Designing a minibinder for Bcl-2-related protein A1

The binder covers a largely helical surface of Bcl-2-related protein A1 from Holothuria leucospilota, where nonpolar side chains are bordered by charged ones and by a loop carrying acidic residues. The starting design has 67 residues in three helices. Its first helix makes most of the contacts, and its third reaches one edge of the site.

Target sequence: MGKLGKTAWELGRNFLNGKLNPQTSIYTKTLYRVGKQIDEKFETALNEMVNHVRQCDKETIKATLDAMFEDGLYSWGIIVMAYVFIRKCAQRSREQGKDKDTIEQLAQFVGEYVEDRCTQWIEQREGWSNIYKEHTQ

Starting binder sequence: MSEREFRRMIRLLRYYLIGIEAVRELARRRARLGEDVDDIEELVEEVVENMPPEAREEFREFMRGLR

A model of the two together, with the target as the first chain:
Amino acid sequence: MGKLGKTAWELGRNFLNGKLNPQTSIYTKTLYRVGKQIDEKFETALNEMVNHVRQCDKETIKATLDAMFEDGLYSWGIIVMAYVFIRKCAQRSREQGKDKDTIEQLAQFVGEYVEDRCTQWIEQREGWSNIYKEHTQ
Amino acid sequence: MSEREFRRMIRLLRYYLIGIEAVRELARRRARLGEDVDDIEELVEEVVENMPPEAREEFREFMRGLR
Repeated sequence: MGKLGKTAWELGRNFLNGKLNPQTSIYTKTLYRVGKQIDEKFETALNEMVNHVRQCDKETIKATLDAMFEDGLYSWGIIVMAYVFIRKCAQRSREQGKDKDTIEQLAQFVGEYVEDRCTQWIEQREGWSNIYKEHTQ
Repeated sequence: MSEREFRRMIRLLRYYLIGIEAVRELARRRARLGEDVDDIEELVEEVVENMPPEAREEFREFMRGLR
């Protein structure tokens, strides 16, 4: 697992677990800030995505993520949207009584997906640090 | 909603997010060249030319709602 894949995994775990403190990485803090903006602007659409995957199973979640990255269209916003979507799936899974292991698997899944699908684009953008530079305002 | 409507919704969201980034990049490029960018709608119009017709007005309205 390369450096970018390790970062994607750590972001998934940190973002779904909701830990913000002074030691939280700048990448995780940026993901929370940008994710809040996306969630507020697109709340209705994001909730429809989660409703569409009703059981929050990995197969249906993957199909939704595949649609987000269809035709190789990338941006930091789409990547952040993928993390917000998975966090909403995790929240729904908690409401449905799913156990902690199921929630952890969702966190791992989004990190693995982003590593598998987005690494080349992220490298072309000079790594995860670019998300911080483009979204400091 | 139908699967077709669902995929259309995702496509529109992608164009909103890509469009925001494109407008920011265009603004940064013009600033680096010393160009005065007083009218963000000029940047938006340049960006929408790369969008399918069904996304253009939706993106314009979205950008007008940002402060």

All structures and binding changes here are computed predictions rather than experimental observations. Each mutant is made from, and compared with, the current lead, meaning the best design so far. Residues belong to the binder unless marked as the target's.

Q: F62, in the third helix, rests against target K41 and F42. What does the replacement F62T do?

A: The mutant ranks about level with the starting design, which remains the current lead. The small threonine makes no lasting contact with the target, suggesting that the ring contributes little here.

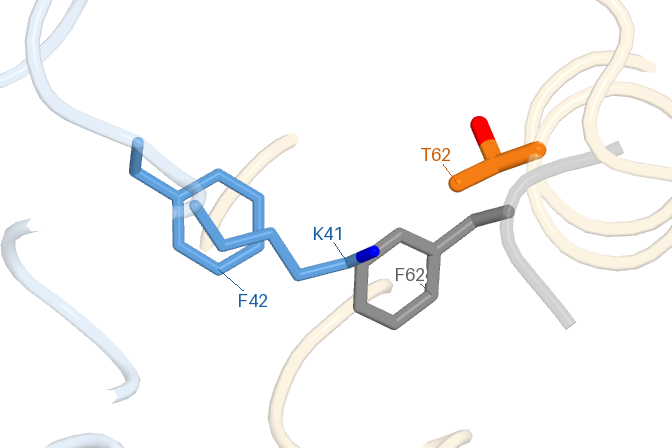
F62T beside target K41 and F42, with the old side chain gray, the new one orange and target residues blue. The close-ups each come from a single predicted structure, whose polar contacts are dashed; only those that persist from model to model count as bonds in the text.

Q: Early in the first helix, F6 nestles against target M49, H52 and T64. How does F6P fare?

A: It is far less likely to bind, by the model, and F6 stays. No reliable bound structure emerges. Proline lacks both the aromatic ring and the backbone NH used in helical hydrogen bonds, so it may damage packing and helix together.

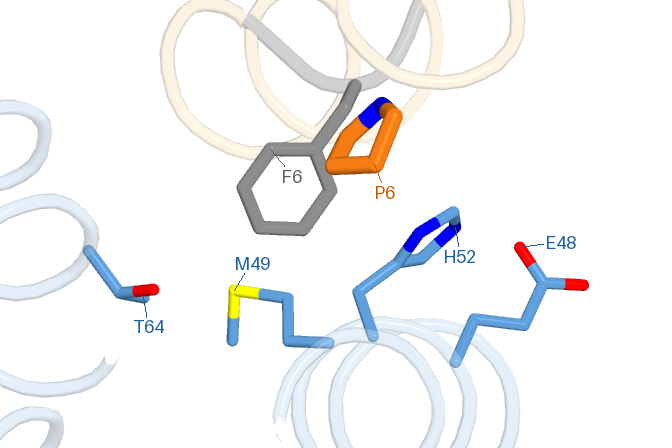
F6P with target E48, M49, H52 and T64.

Q: R14, midway along the first helix, touches target M68, E70, L73 and I78 and hydrogen-bonds to the backbone of that E70. What happens with R14M?

A: This mutant is predicted to bind more tightly and becomes the current lead. M14 lies against target M68 and I78, while I10 gains contact with target M49 and R11 forms a salt bridge with target D71. Methionine probably suits these nonpolar neighbors because it fits among them without burying a charge.

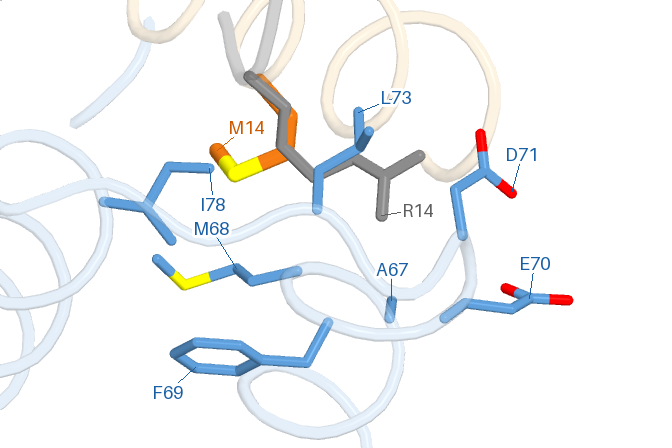
R14M among target residues including M68, E70, D71, L73 and I78.

Q: M9, in the first helix, lies across target A45 and E48. What is the effect of M9L?

A: The calculation disfavors it, so M9 is retained. Leucine only grazes those two residues, and I10 loses its contact with target M49. Although similarly nonpolar, the branched side chain seems to lack methionine's reach.

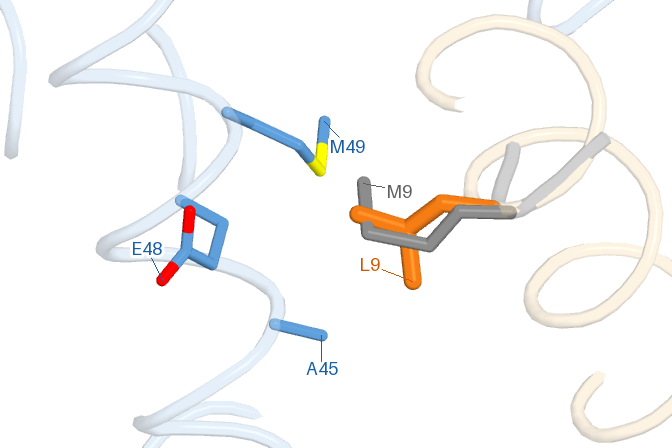
M9L near target A45, E48 and M49.

Q: E21, in the first helix, sits close to another negative charge, target E134. How does E21Q compare?

A: Predicted binding is essentially unchanged, and the current lead keeps E21. Glutamine brushes target E134 and H135. Removing the charge brings no clear gain, so any repulsion may be mild.

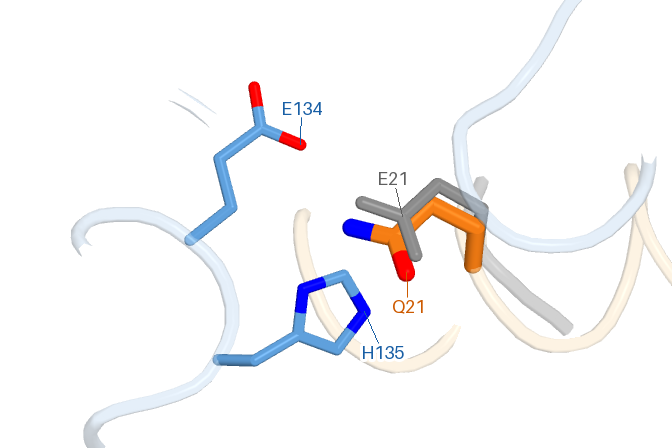
E21Q next to target E134 and H135.

Q: I20 in the first helix touches target F42, and F62 touches target K41 and F42. V48 in the second helix and R56 in the third have no persistent target contacts. What comes of combining I20E, V48A, R56Q and F62Y?

A: The mutant ranks higher, and all four replacements pass into the current lead. E20 makes a salt bridge with target K41, Y62 rests on target F42, and A48 and Q56 stay out of the interface. Y15 gains contact with target D71, while I10 loses target M49 and L66 loses target K41. The new charge pair is a plausible contributor, but no replacement can be credited alone.

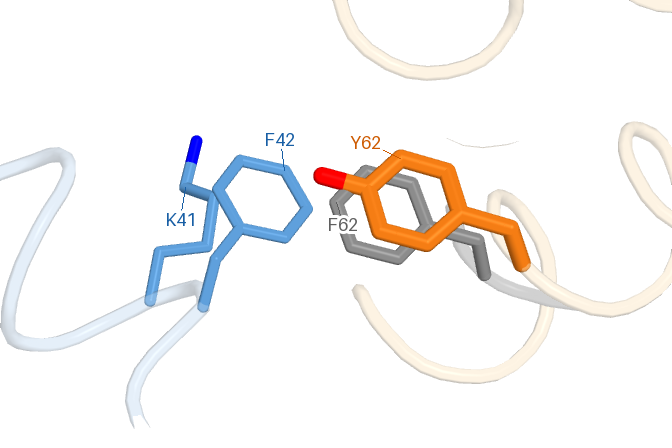
F62Y beside target K41 and F42.

Q: D39 lies in a loop and has no regular partner on the target. Does D39N matter?

A: It is predicted to be harmless but no improvement, and is not adopted. N39 also finds no partner, which probably explains why losing the charge changes little.

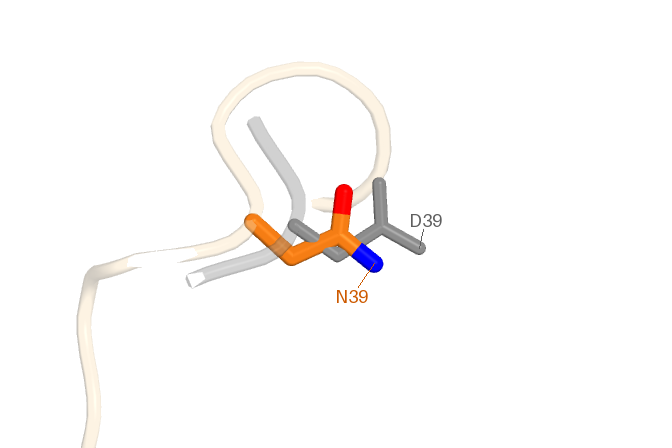
D39N, with no target residue near enough to draw.

Q: Along the first helix, E3 hydrogen-bonds to target H52, R11 pairs with target D71, L17 contacts target F42, I78 and M81, and E20 pairs with target K41. What do E3T, R11Y, L17Y and E20D do together?

A: They are strongly disfavored by the calculation and are dropped. The binder cannot be placed with confidence. Tyrosine might crowd the nonpolar site of L17, and the other replacements could disrupt polar contacts, but their effects cannot be separated.

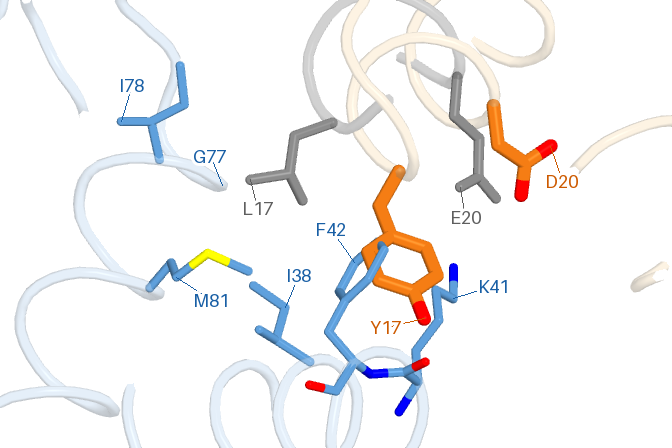
L17Y and E20D, laid onto the earlier design's pose, with target I38, K41, F42, G77, I78 and M81.

Q: E20 forms a salt bridge with target K41. How does the single replacement E20Y perform?

A: The mutant is predicted to bind much more weakly, so E20 remains. Tyrosine leans on target K41 and hydrogen-bonds to it, and R24 is no longer near that positive charge. Loss of the salt bridge is the likely cost, though the contacts alone hardly explain so large a drop.

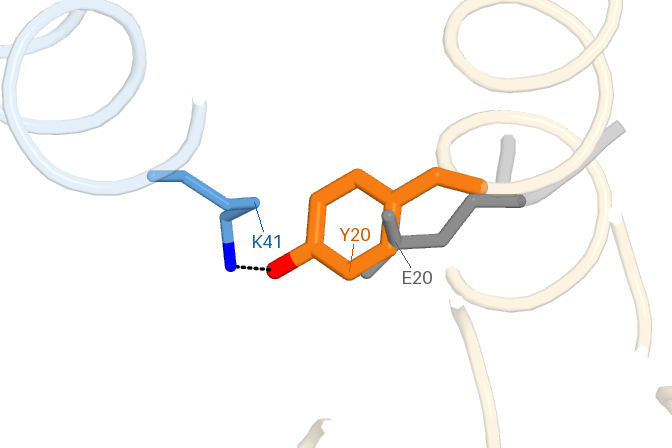
E20Y alongside target K41.

Q: I18, in the first helix, contacts target L73, S75 and I78. What follows from I18A?

A: The calculation favors this mutant, which takes over as the current lead. A18 touches only target L73, but elsewhere M1 now meets target E48, L17 meets target G77 and E21 meets target S75. A smaller side chain facing the target loop may let the helix settle more snugly.

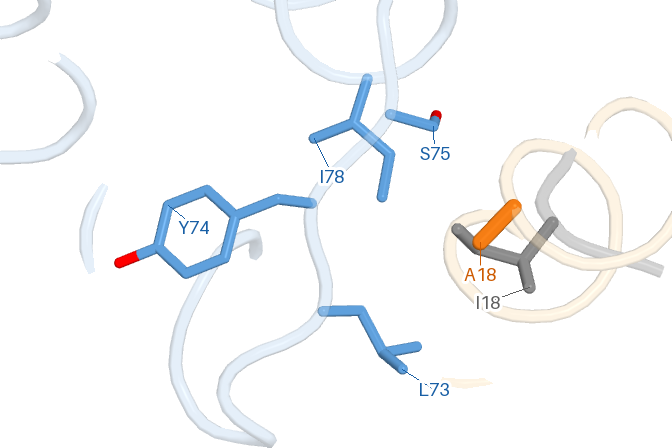
I18A with target L73, Y74, S75 and I78.

Q: L17 now sits among target F42, G77, I78 and M81. Where does L17R rank?

A: It ranks lower, and leucine stays. Arginine contacts target I38, F42, G77 and M81, but brings its charge near target K41. E21 trades its hydrogen bond to the target W76 backbone for one to target S75, M14 gains target M81, and M1 loses target E48. Placing a positive charge in a nonpolar site, near another positive charge, probably outweighs the gains.

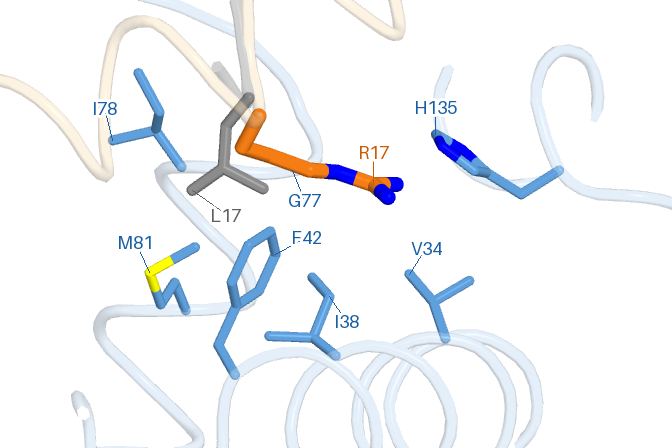
L17R among target residues including I38, F42, G77, I78 and M81.

Q: The ring of F6 still touches target M49, H52 and T64. What does F6Y change?

A: The mutant is about as likely to bind, by the model, and is not carried forward. Y6 keeps the contacts with target M49 and H52 and hydrogen-bonds to target T64. The site appears to accept either ring, and the new bond may merely repay the cost of taking a hydroxyl out of water.

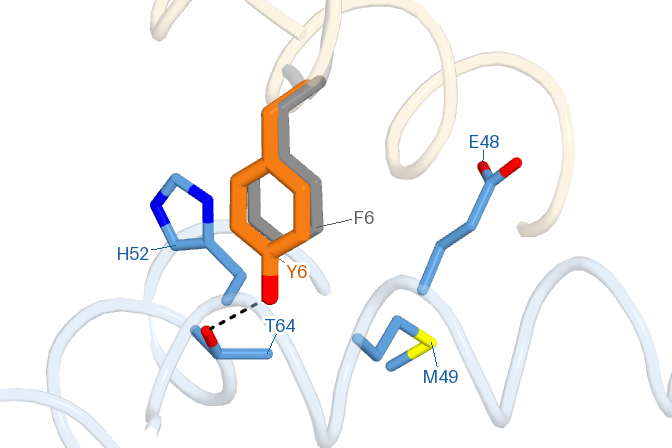
F6Y with target E48, M49, H52 and T64.

Q: E3 hydrogen-bonds to target H52, F6 contacts target M49, H52 and T64, and A18 touches target L73, while N50 in the second helix has no stable target contact. What is the result of E3R, F6L, A18F and N50G?

A: The set is predicted to be very harmful and is discarded. There is no dependable bound arrangement to inspect. Possible causes include the lost ring at position 6, added bulk at 18 and a helix loosened by glycine.

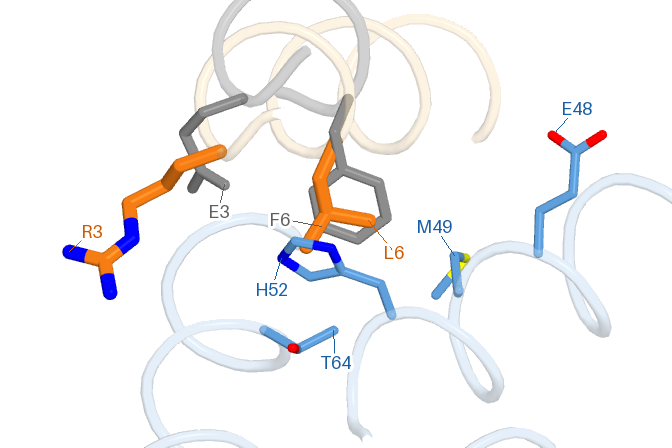
F6L and E3R near target E48, M49, H52 and T64.

Q: M14 rests against target M68 and I78. How does M14N turn out?

A: This mutant is predicted to bind more weakly, so methionine is kept. N14 hydrogen-bonds to the backbone of target M68 and touches target L73 and I78. Y15 loses its contact and hydrogen bond with target D71, and E21 is no longer close to target E134. As with arginine, a backbone hydrogen bond seems not to compensate for a polar group in nonpolar surroundings.

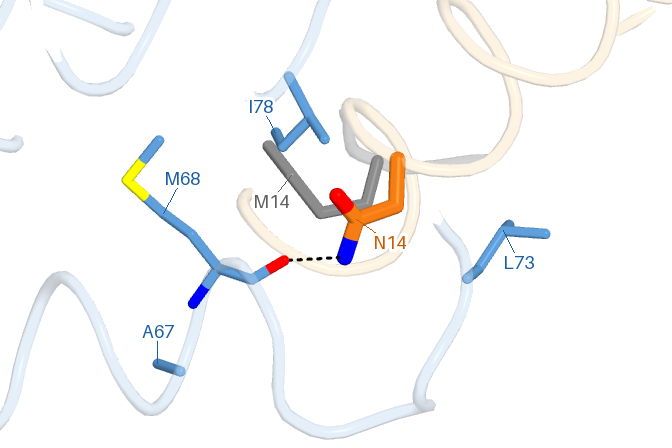
M14N beside target A67, M68, L73 and I78.

Q: I40, in the second helix, makes no sustained contact with the target. What about I40V?

A: The calculation has no clear preference, and the current lead stands. Valine also stays out of the interface, and the binder presumably tolerates the loss of one carbon here.

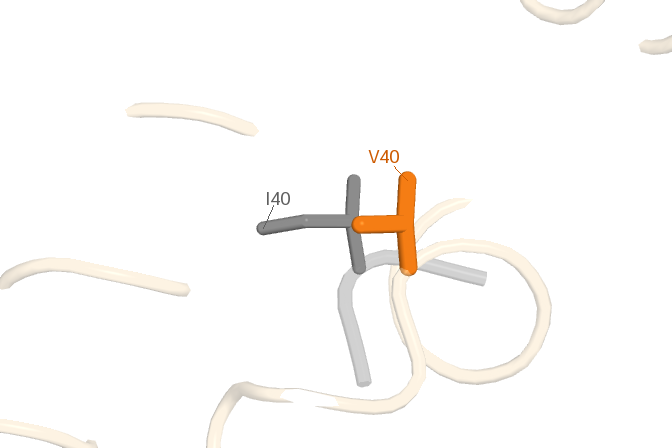
I40V, with no target residue within drawing range.

Q: M9 touches target A45 and E48, and M14 touches target M68 and I78. E21 contacts target S75, W76 and E134, bonding to the backbone of that W76, while R24, a helical turn later, pairs with target E134. How do M9R, M14W, E21H and R24Q fare together?

A: The mutant ranks far lower and is set aside. Its position on the target is uncertain. Tryptophan may be too large for position 14, and glutamine cannot preserve the salt bridge of R24, but neither effect is isolated.

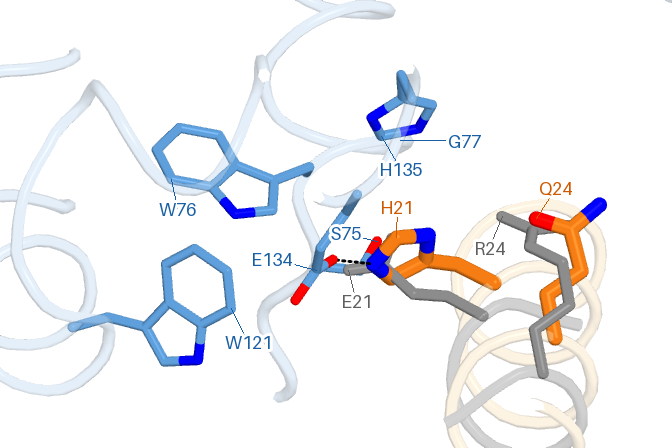
E21H and R24Q with target S75, W76, G77, W121, E134 and H135.

Q: In the first helix, R7 forms a salt bridge with target E70, M9 touches target A45 and E48, I10 touches target A67 and M68, and A18 touches target L73. What happens with R7L, M9R, I10F and A18L?

A: By the model, this combination is much less likely to bind, and none of it is kept. No trustworthy complex is produced. Removing a charge pair while enlarging two side chains that face the target could prevent the helix from seating.

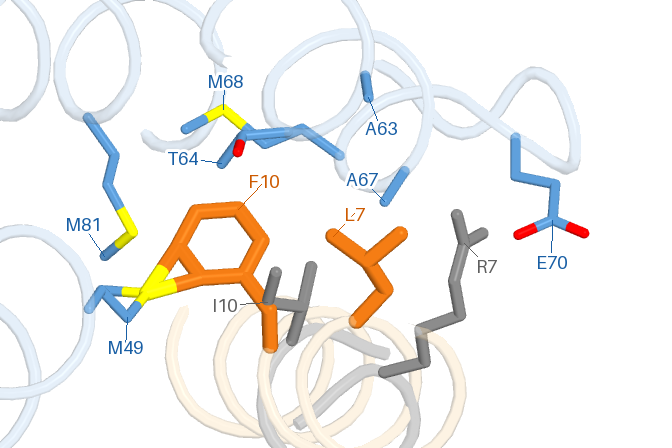
I10F and R7L among target residues including M49, A67, M68 and E70.

Q: R7 and R11 pair with target E70 and D71, respectively. Between them, M9 meets target A45 and E48, and I10 meets target A67 and M68. What is predicted for R7W, M9V, I10F and R11M?

A: The mutant is predicted to bind far more weakly, leaving the current lead in place. Its contacts cannot be assigned reliably, but both positive charges facing the acidic loop are gone. I10F recurs from the previous mutant, which raises suspicion without establishing a cause.

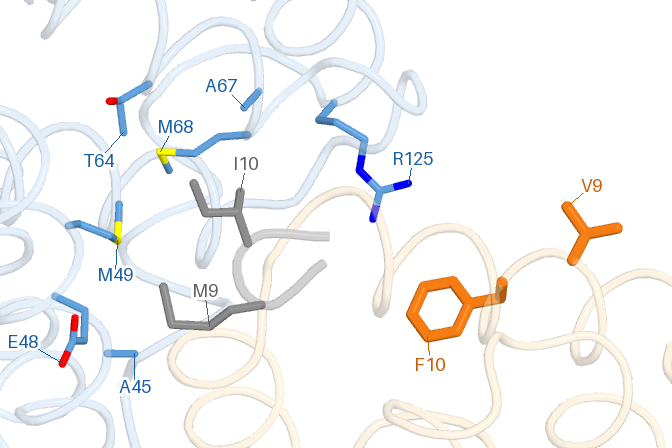
I10F and M9V, laid onto the earlier design's pose, with target residues including A45, E48, M49, A67 and M68.

Q: M14 contacts target M68 and I78, A18 touches target L73, and R24 pairs with target E134, while Y16 on the same helix has no consistent target contact. Where do M14R, Y16I, A18R and R24Y leave the design?

A: It ranks lower, and the replacements are not retained. R14 hydrogen-bonds to the backbone of target A67 and E70 and touches target M68, E70, L73 and I78. I16 reaches target F42, R18 lies on target L73 and S75 near the positive target R125, and Y24 only skims target Q137. R11 and Y15 lose their polar bonds to target D71. Lost salt bridges and awkwardly placed charges may together outweigh the added contacts.

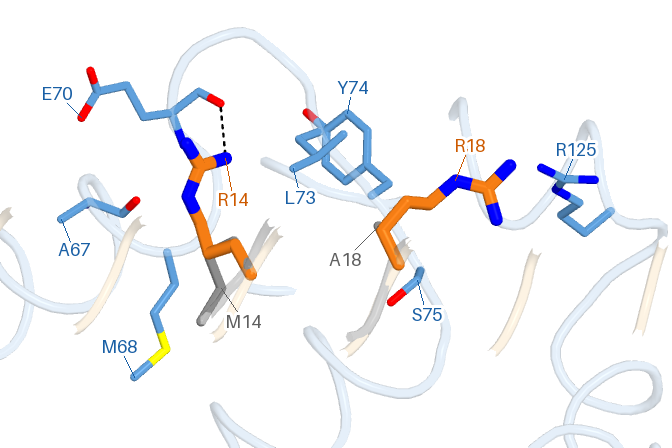
M14R and A18R with target residues including M68, E70, L73, S75 and R125.

The best design overall is the I18A mutant, which also carries R14M, I20E, V48A, R56Q and F62Y. It ranks far higher than the starting design, and its interface is predicted with confidence.

Final binder sequence: MSEREFRRMIRLLMYYLAGEEAVRELARRRARLGEDVDDIEELVEEVAENMPPEAQEEFREYMRGLR

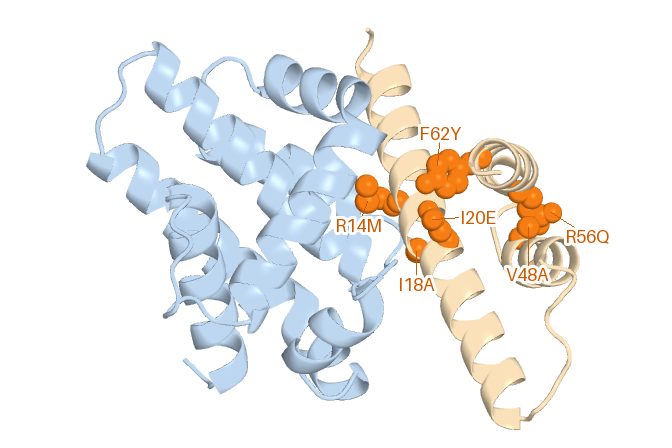
The whole final complex, with the target pale blue, the binder pale orange and side chains that differ from the start as orange spheres.

The predictions favor a helix that presents a well-fitted nonpolar face to this target. Position 6 suits an aromatic ring against target M49 and H52. Methionine is preferred to leucine at 9, and to arginine or asparagine at 14, beside target M68 and I78. Leucine suits 17, near target F42 and M81, and a small alanine suits 18, opposite target L73. I10 and L13 complete this face, though neither is tested alone.

Around that face, the favored design matches charges: R7 with target E70, R11 with target D71, E20 with target K41, and R24 and R28 with target E134. Among these, only glutamate at 20 has the support of a single replacement. The individual changes tried at 21, 39, 40 and 62 make little predicted difference.

The predictions argue against proline at 6, polar side chains at 14, a positive charge at 17 and exchanging the glutamate at 20 for tyrosine. Less certainly, they also discourage extra bulk at 10 and 18 and removing the arginines that face the target's acidic loop.